# Shaping an antibody Fv against a DUF3301 protein

The target is a DUF3301 domain-containing protein from Methylococcales: MFNNIVSISLLLLFYWYWQAAQTAKMLALHATKSRCMALELLMLDEYVALSGMGLKRNAAGKWQVCRCYTFEFASIGDERYNGVCTVLGDRVLSITMQPYRIE

The starting Fv, with its heavy (H:) and light (L:) chains each numbered sequentially, is: VH: QVQLVQSGAEVKKPGASVKLSCKASGYTFTSFGMNWVRQAPGQGLEWIGRILPHYGAASYAQKFQGRATLTADESTSTAYMELSSLRSEDTAVYFCARRKTRGENGGLKYWGQGTLVTVSS VL: DIQMTQSPSSLSASVGDRVTITCRASQSIDDDLNWYQQKPGKAPKLLIYAADKLESGVPSRFSGSGSGTDFTLTISSLQPEDFATYYCQQGYPDPLTFGQGTKVEIK

Every structure and outcome here is a computational prediction, and none has been confirmed by experiment.

## The heavy-chain loops

What happens when H:Gly33, in CDR-H1, goes to His? The starting design has no reliable placement on the target, so the glycine has no known partners. The variant is predicted to bind more weakly, and the start remains the current lead. It too cannot be placed reliably, though one possibility is that this position has little room for a side chain.

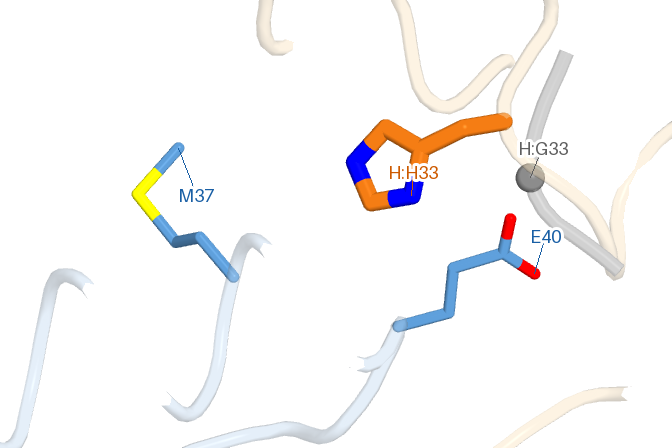
H:Gly33 to His near target Met37 and Glu40, with the old residue gray, the new one orange and target residues blue. Each close-up shows one of several predicted models, with close polar atoms joined by dashes; the text goes by what most predictions agree on, which may be fewer bonds.

And H:Gly33 to Pro, a compact ring at the same spot? Predicted binding is again weaker, so glycine stays. The docking remains uncertain, but two such different replacements suggest that glycine's small size or backbone freedom matters.

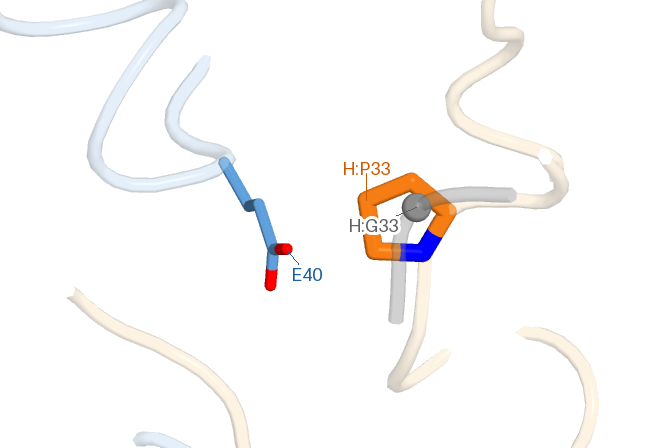
H:Gly33 to Pro, with target Glu40.

What of H:Lys109 to Tyr, which trades a CDR-H3 charge with no assigned partner for an aromatic ring? Predicted binding is about the same, and the lysine is kept. The tyrosine finds no consistent contact with the target, which may be why it matters little.

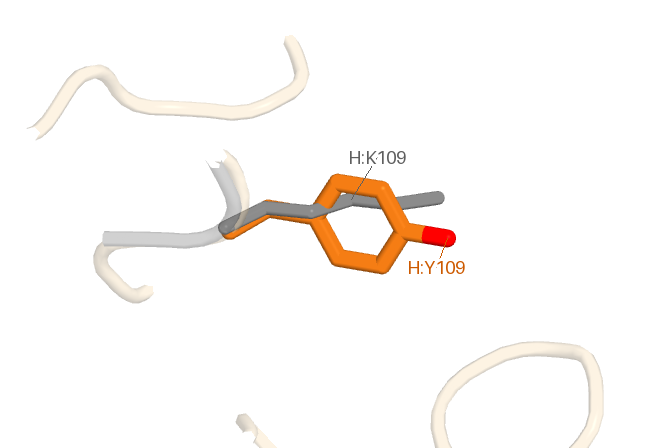
H:Lys109 to Tyr, with no target residue near enough to draw.

How does a similar trade, H:Arg102 to Tyr, fare elsewhere in that unplaced loop? This variant is predicted to bind more weakly and is dropped. With neither design reliably docked, contacts cannot tell us why.

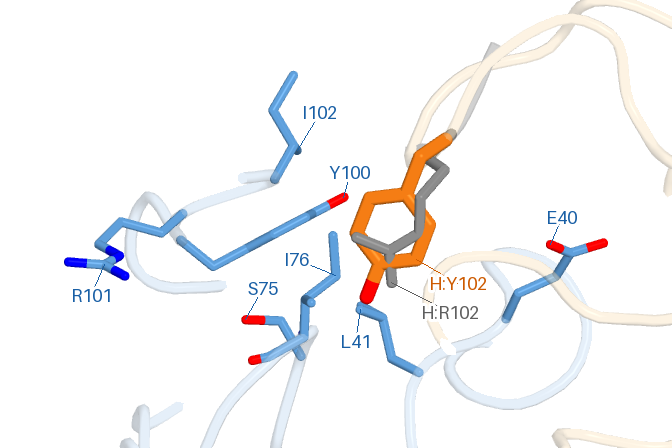
H:Arg102 to Tyr, with target residues including Glu40, Ser75, Ile76 and Ile102.

## Around the target helix and Glu40

What follows from L:Pro93 to Leu, at a CDR-L3 position whose partners are likewise unknown? The variant is predicted to bind far more tightly and becomes the current lead. The Fv now has a defined position, with L:Leu93 resting against target Ser34 and Arg35 in a helix. Leucine probably reaches the nonpolar stretch of the arginine side chain, and removing proline may also let the loop adapt to the helix.

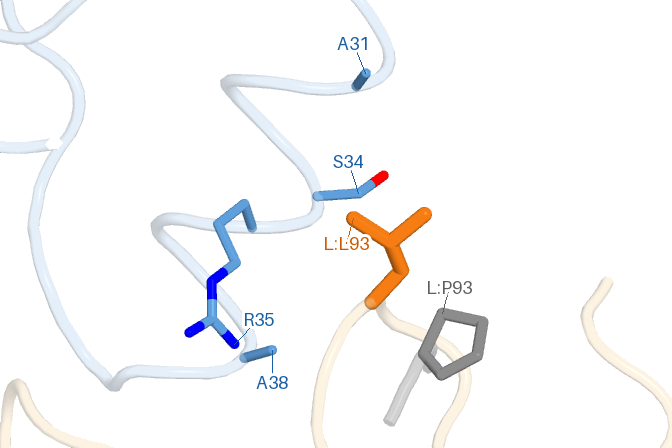
L:Pro93 to Leu, with target Ala31, Ser34, Arg35 and Ala38.

What if H:Arg99 to Ile is paired with L:Leu96 to Glu? The arginine hydrogen-bonds to the backbone of target Ala38 and lies against target Glu40, while the leucine just grazes that same alanine. Predicted binding hardly moves, and neither substitution is kept. H:Ile99 still meets target Glu40, but L:Glu96 has no lasting partner. Elsewhere, H:Arg102 gains a salt bridge to target Glu40 and L:Asp94 a backbone hydrogen bond to target Ser34, while H:Gly103 and H:Asn105 lose hydrogen bonds. Gains and losses may roughly cancel.

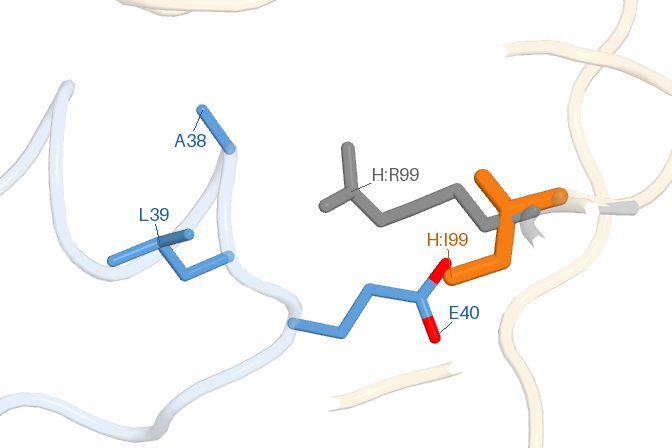
H:Arg99 to Ile, with target Ala38, Leu39 and Glu40.

What would you expect from H:Phe32 to Tyr together with L:Asp32 to Asn? The phenylalanine brushes target Glu40, and the aspartate forms a salt bridge with target Arg35. The pair is predicted to bind more tightly, and both are carried forward. H:Tyr32 still only brushes target Glu40, and L:Asn32 keeps just a faint contact with target Arg35. However, H:Arg50 gains a salt bridge to target Glu40, H:Arg102 meets target Ile102 and H:Glu104 meets target Leu39, although H:Gly103 loses its backbone hydrogen bonds. The benefit may lie in this wider rearrangement, and neither substitution can be credited alone.

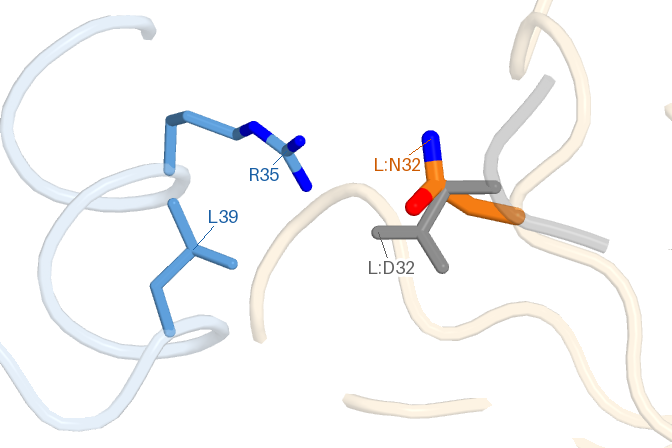
L:Asp32 to Asn, with target Arg35 and Leu39.

## CDR-H2 and the target loops

H:His54 sits at the edge of contact with target Ile76, so what does H:His54 to Tyr do? The prediction is essentially unchanged, and the current lead keeps histidine. The larger ring does settle against the isoleucine, but that extra contact apparently adds little.

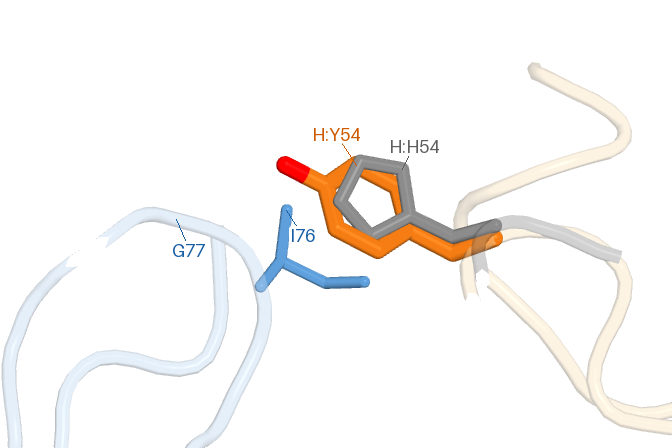
H:His54 to Tyr, with target Ile76 and Gly77.

How about H:Tyr55 to Met with H:Ser59 to Phe? The tyrosine lies against target Leu42 and hydrogen-bonds to the backbone of target Ser75, and the serine contacts target Met37. This round's variant is predicted to bind more weakly and is set aside. Both new side chains keep those nonpolar partners, but the hydrogen bonds from H:Tyr55 and H:Arg102 to target Ser75 disappear. Either that loss or the bulk of phenylalanine could be responsible.

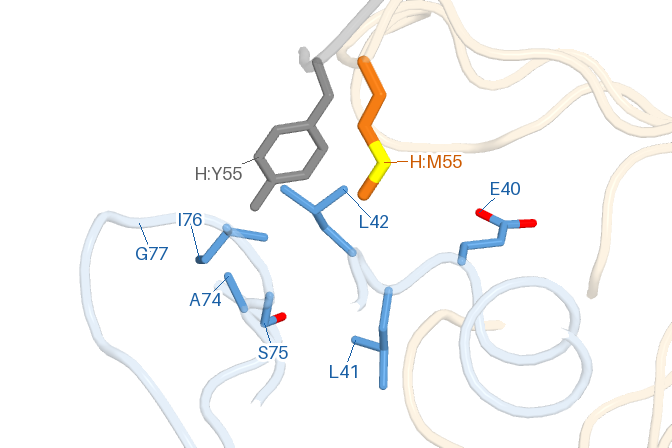
H:Tyr55 to Met, with target residues including Leu42, Ser75 and Ile76.

## CDR-H3 and its neighbors

What comes of H:Glu104 to His, where the glutamate rests against target Leu39? Tighter binding is predicted, and this becomes the current lead. The histidine only skims target Arg35, Leu39 and Tyr100, so added packing does not explain the gain. Perhaps it helps to remove a negative charge from beside a nonpolar side chain, where it would be partly cut off from water.

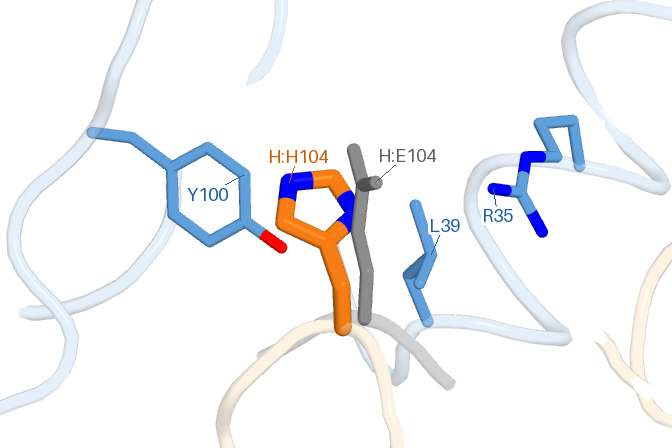
H:Glu104 to His, with target Arg35, Leu39 and Tyr100.

What happens when charges arrive through H:Tyr32 to Arg and H:Gly103 to Asp? The old residues make glancing contact with target Glu40 and Ile102, respectively. The variant is predicted to bind more weakly, so neither is retained. H:Arg32 forms no salt bridge and merely grazes target Glu40, while H:Asp103 presses against target Ile102. A carboxylate suits that nonpolar neighbor poorly, and glycine's flexibility may be missed, but the round does not separate the substitutions.

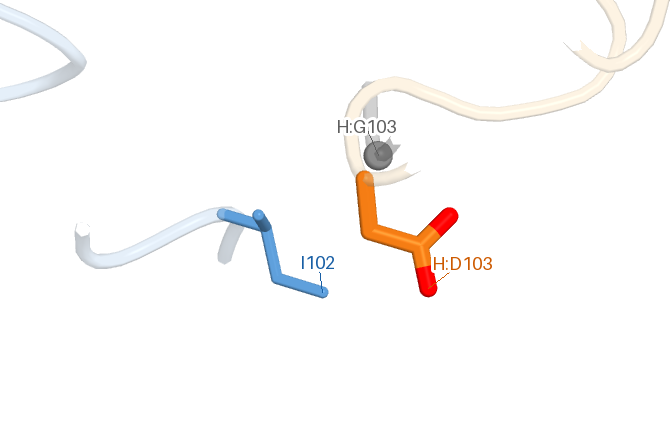
H:Gly103 to Asp, with target Ile102.

## The helix face and the adjoining loops

What do H:Leu52 to Ser and H:Ser59 to Asn do together? Both old residues contact target Met37, and the leucine also lies against target Glu40. Predicted binding weakens, and the current lead stands. H:Asn59 still meets the methionine, but H:Ser52 has no stable contact. Losing leucine's nonpolar surface is a plausible cost, apparently not repaid when H:Arg99 gains a hydrogen bond to target Ala38 and a salt bridge to target Glu40. The asparagine could also contribute.

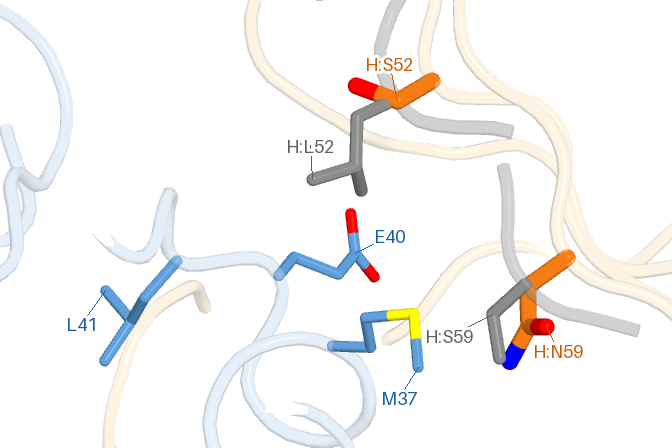
H:Leu52 to Ser and H:Ser59 to Asn, with target Met37, Glu40 and Leu41.

What if L:Asn32 to Asp and L:Leu93 to Pro restore the original light chain? The asparagine lightly touches target Arg35, and the leucine sits against target Ser34 and Arg35. This design is predicted to bind far more weakly and is discarded. Neither restored residue holds a contact, and the Fv shifts, losing the hydrogen bonds from H:Arg50 to target Met37 and from H:Tyr55 to target Ser75 as CDR-H2 finds other contacts. Given the earlier single substitution at L:93, proline is the likelier cause.

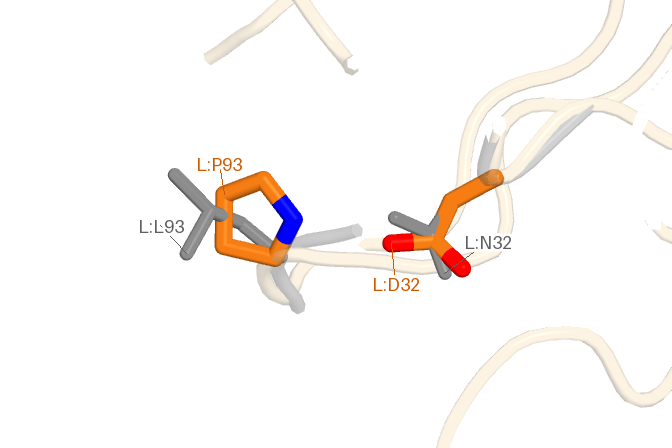
L:Leu93 to Pro and L:Asn32 to Asp, with the earlier binder overlaid on the variant's pose and no target residue near enough to draw.

And if L:Leu93 to Pro comes instead with H:Tyr55 to Ile? The leucine meets the target helix as before, and the tyrosine engages target Leu42 and Ser75. Far weaker binding is predicted, leaving the current lead in place. The variant cannot be docked reliably, so there are no new contacts to read. The proline is again suspect, although isoleucine's share is unknown.

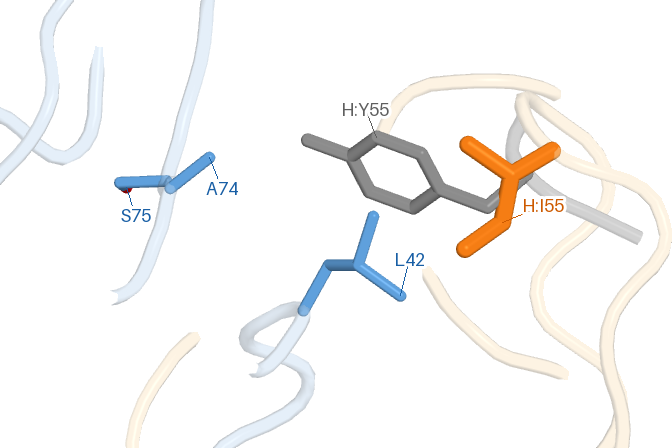
H:Tyr55 to Ile, overlaid on the earlier design's pose, with target Leu42, Ala74 and Ser75.

What about H:Tyr55 to Ala with H:His104 to Pro? The tyrosine has those same partners, and the histidine skims target Arg35, Leu39 and Tyr100. The variant is predicted to bind more tightly and becomes the current lead. H:Ala55 still contacts target Leu42 without the hydrogen bond to target Ser75, so that bond appears dispensable. H:Pro104 only grazes target Leu39 and Tyr100. The contacts do not explain the gain; proline might steady CDR-H3, but neither substitution is tested alone.

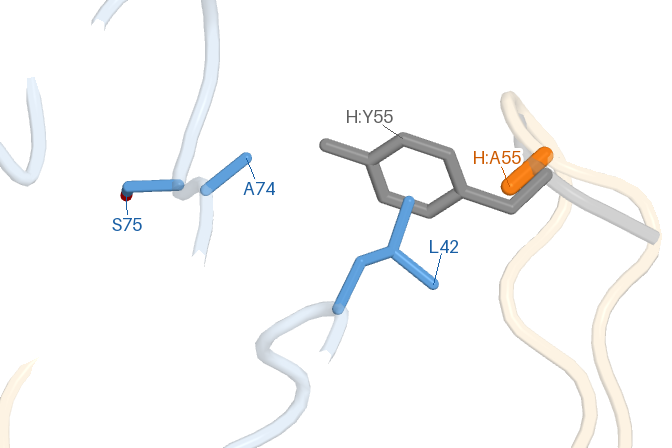
H:Tyr55 to Ala, with target Leu42, Ala74 and Ser75.

## The whole interface

That design is the best overall and is predicted to bind far more tightly than the start. It carries H:Phe32 to Tyr, H:Tyr55 to Ala, H:Glu104 to Pro, L:Asp32 to Asn and L:Pro93 to Leu.

Its sequence is: VH: QVQLVQSGAEVKKPGASVKLSCKASGYTFTSYGMNWVRQAPGQGLEWIGRILPHAGAASYAQKFQGRATLTADESTSTAYMELSSLRSEDTAVYFCARRKTRGPNGGLKYWGQGTLVTVSS VL: DIQMTQSPSSLSASVGDRVTITCRASQSIDDNLNWYQQKPGKAPKLLIYAADKLESGVPSRFSGSGSGTDFTLTISSLQPEDFATYYCQQGYLDPLTFGQGTKVEIK

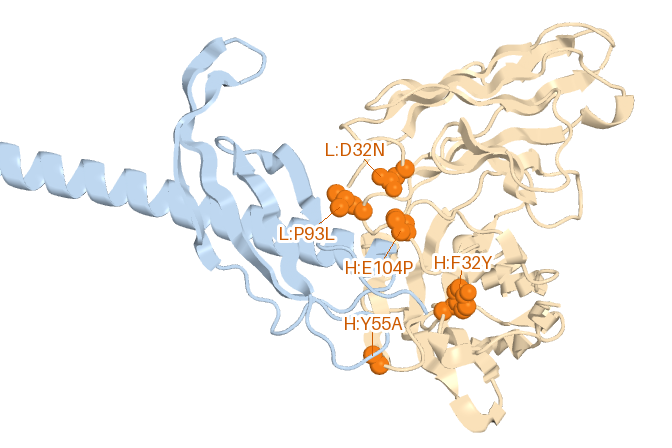
The final complex, with the target pale blue, the binder pale orange and side chains that differ from the start as orange spheres.

So what does this target want? The predictions favor a CDR-L3 fitted against its helix, most clearly through nonpolar L:Leu93 on target Ser34 and Arg35. On either side, L:Tyr92 and L:Asp94 add packing and backbone hydrogen bonds.

In the heavy chain, they favor long basic and nonpolar side chains around target Met37 and Glu40. H:Arg50 hydrogen-bonds to the methionine's backbone and forms a salt bridge with the glutamate, while H:Leu52 covers both. H:Ser59 contacts the methionine, H:Arg99 lies against the glutamate, and the backbone of H:Gly33 hydrogen-bonds to it. Farther along, H:Arg102 reaches target Ser75, Ile76 and Ile102, and a small alanine at H:55 suffices against target Leu42. Uncharged residues are favored over glutamate at H:104.

Above all, the predictions argue against proline at L:93. They also disfavor histidine or proline at H:33 and tyrosine at H:102. Less certainly, because these substitutions come in pairs, they discourage serine at H:52, larger side chains at H:59, and charges at H:32 and H:103.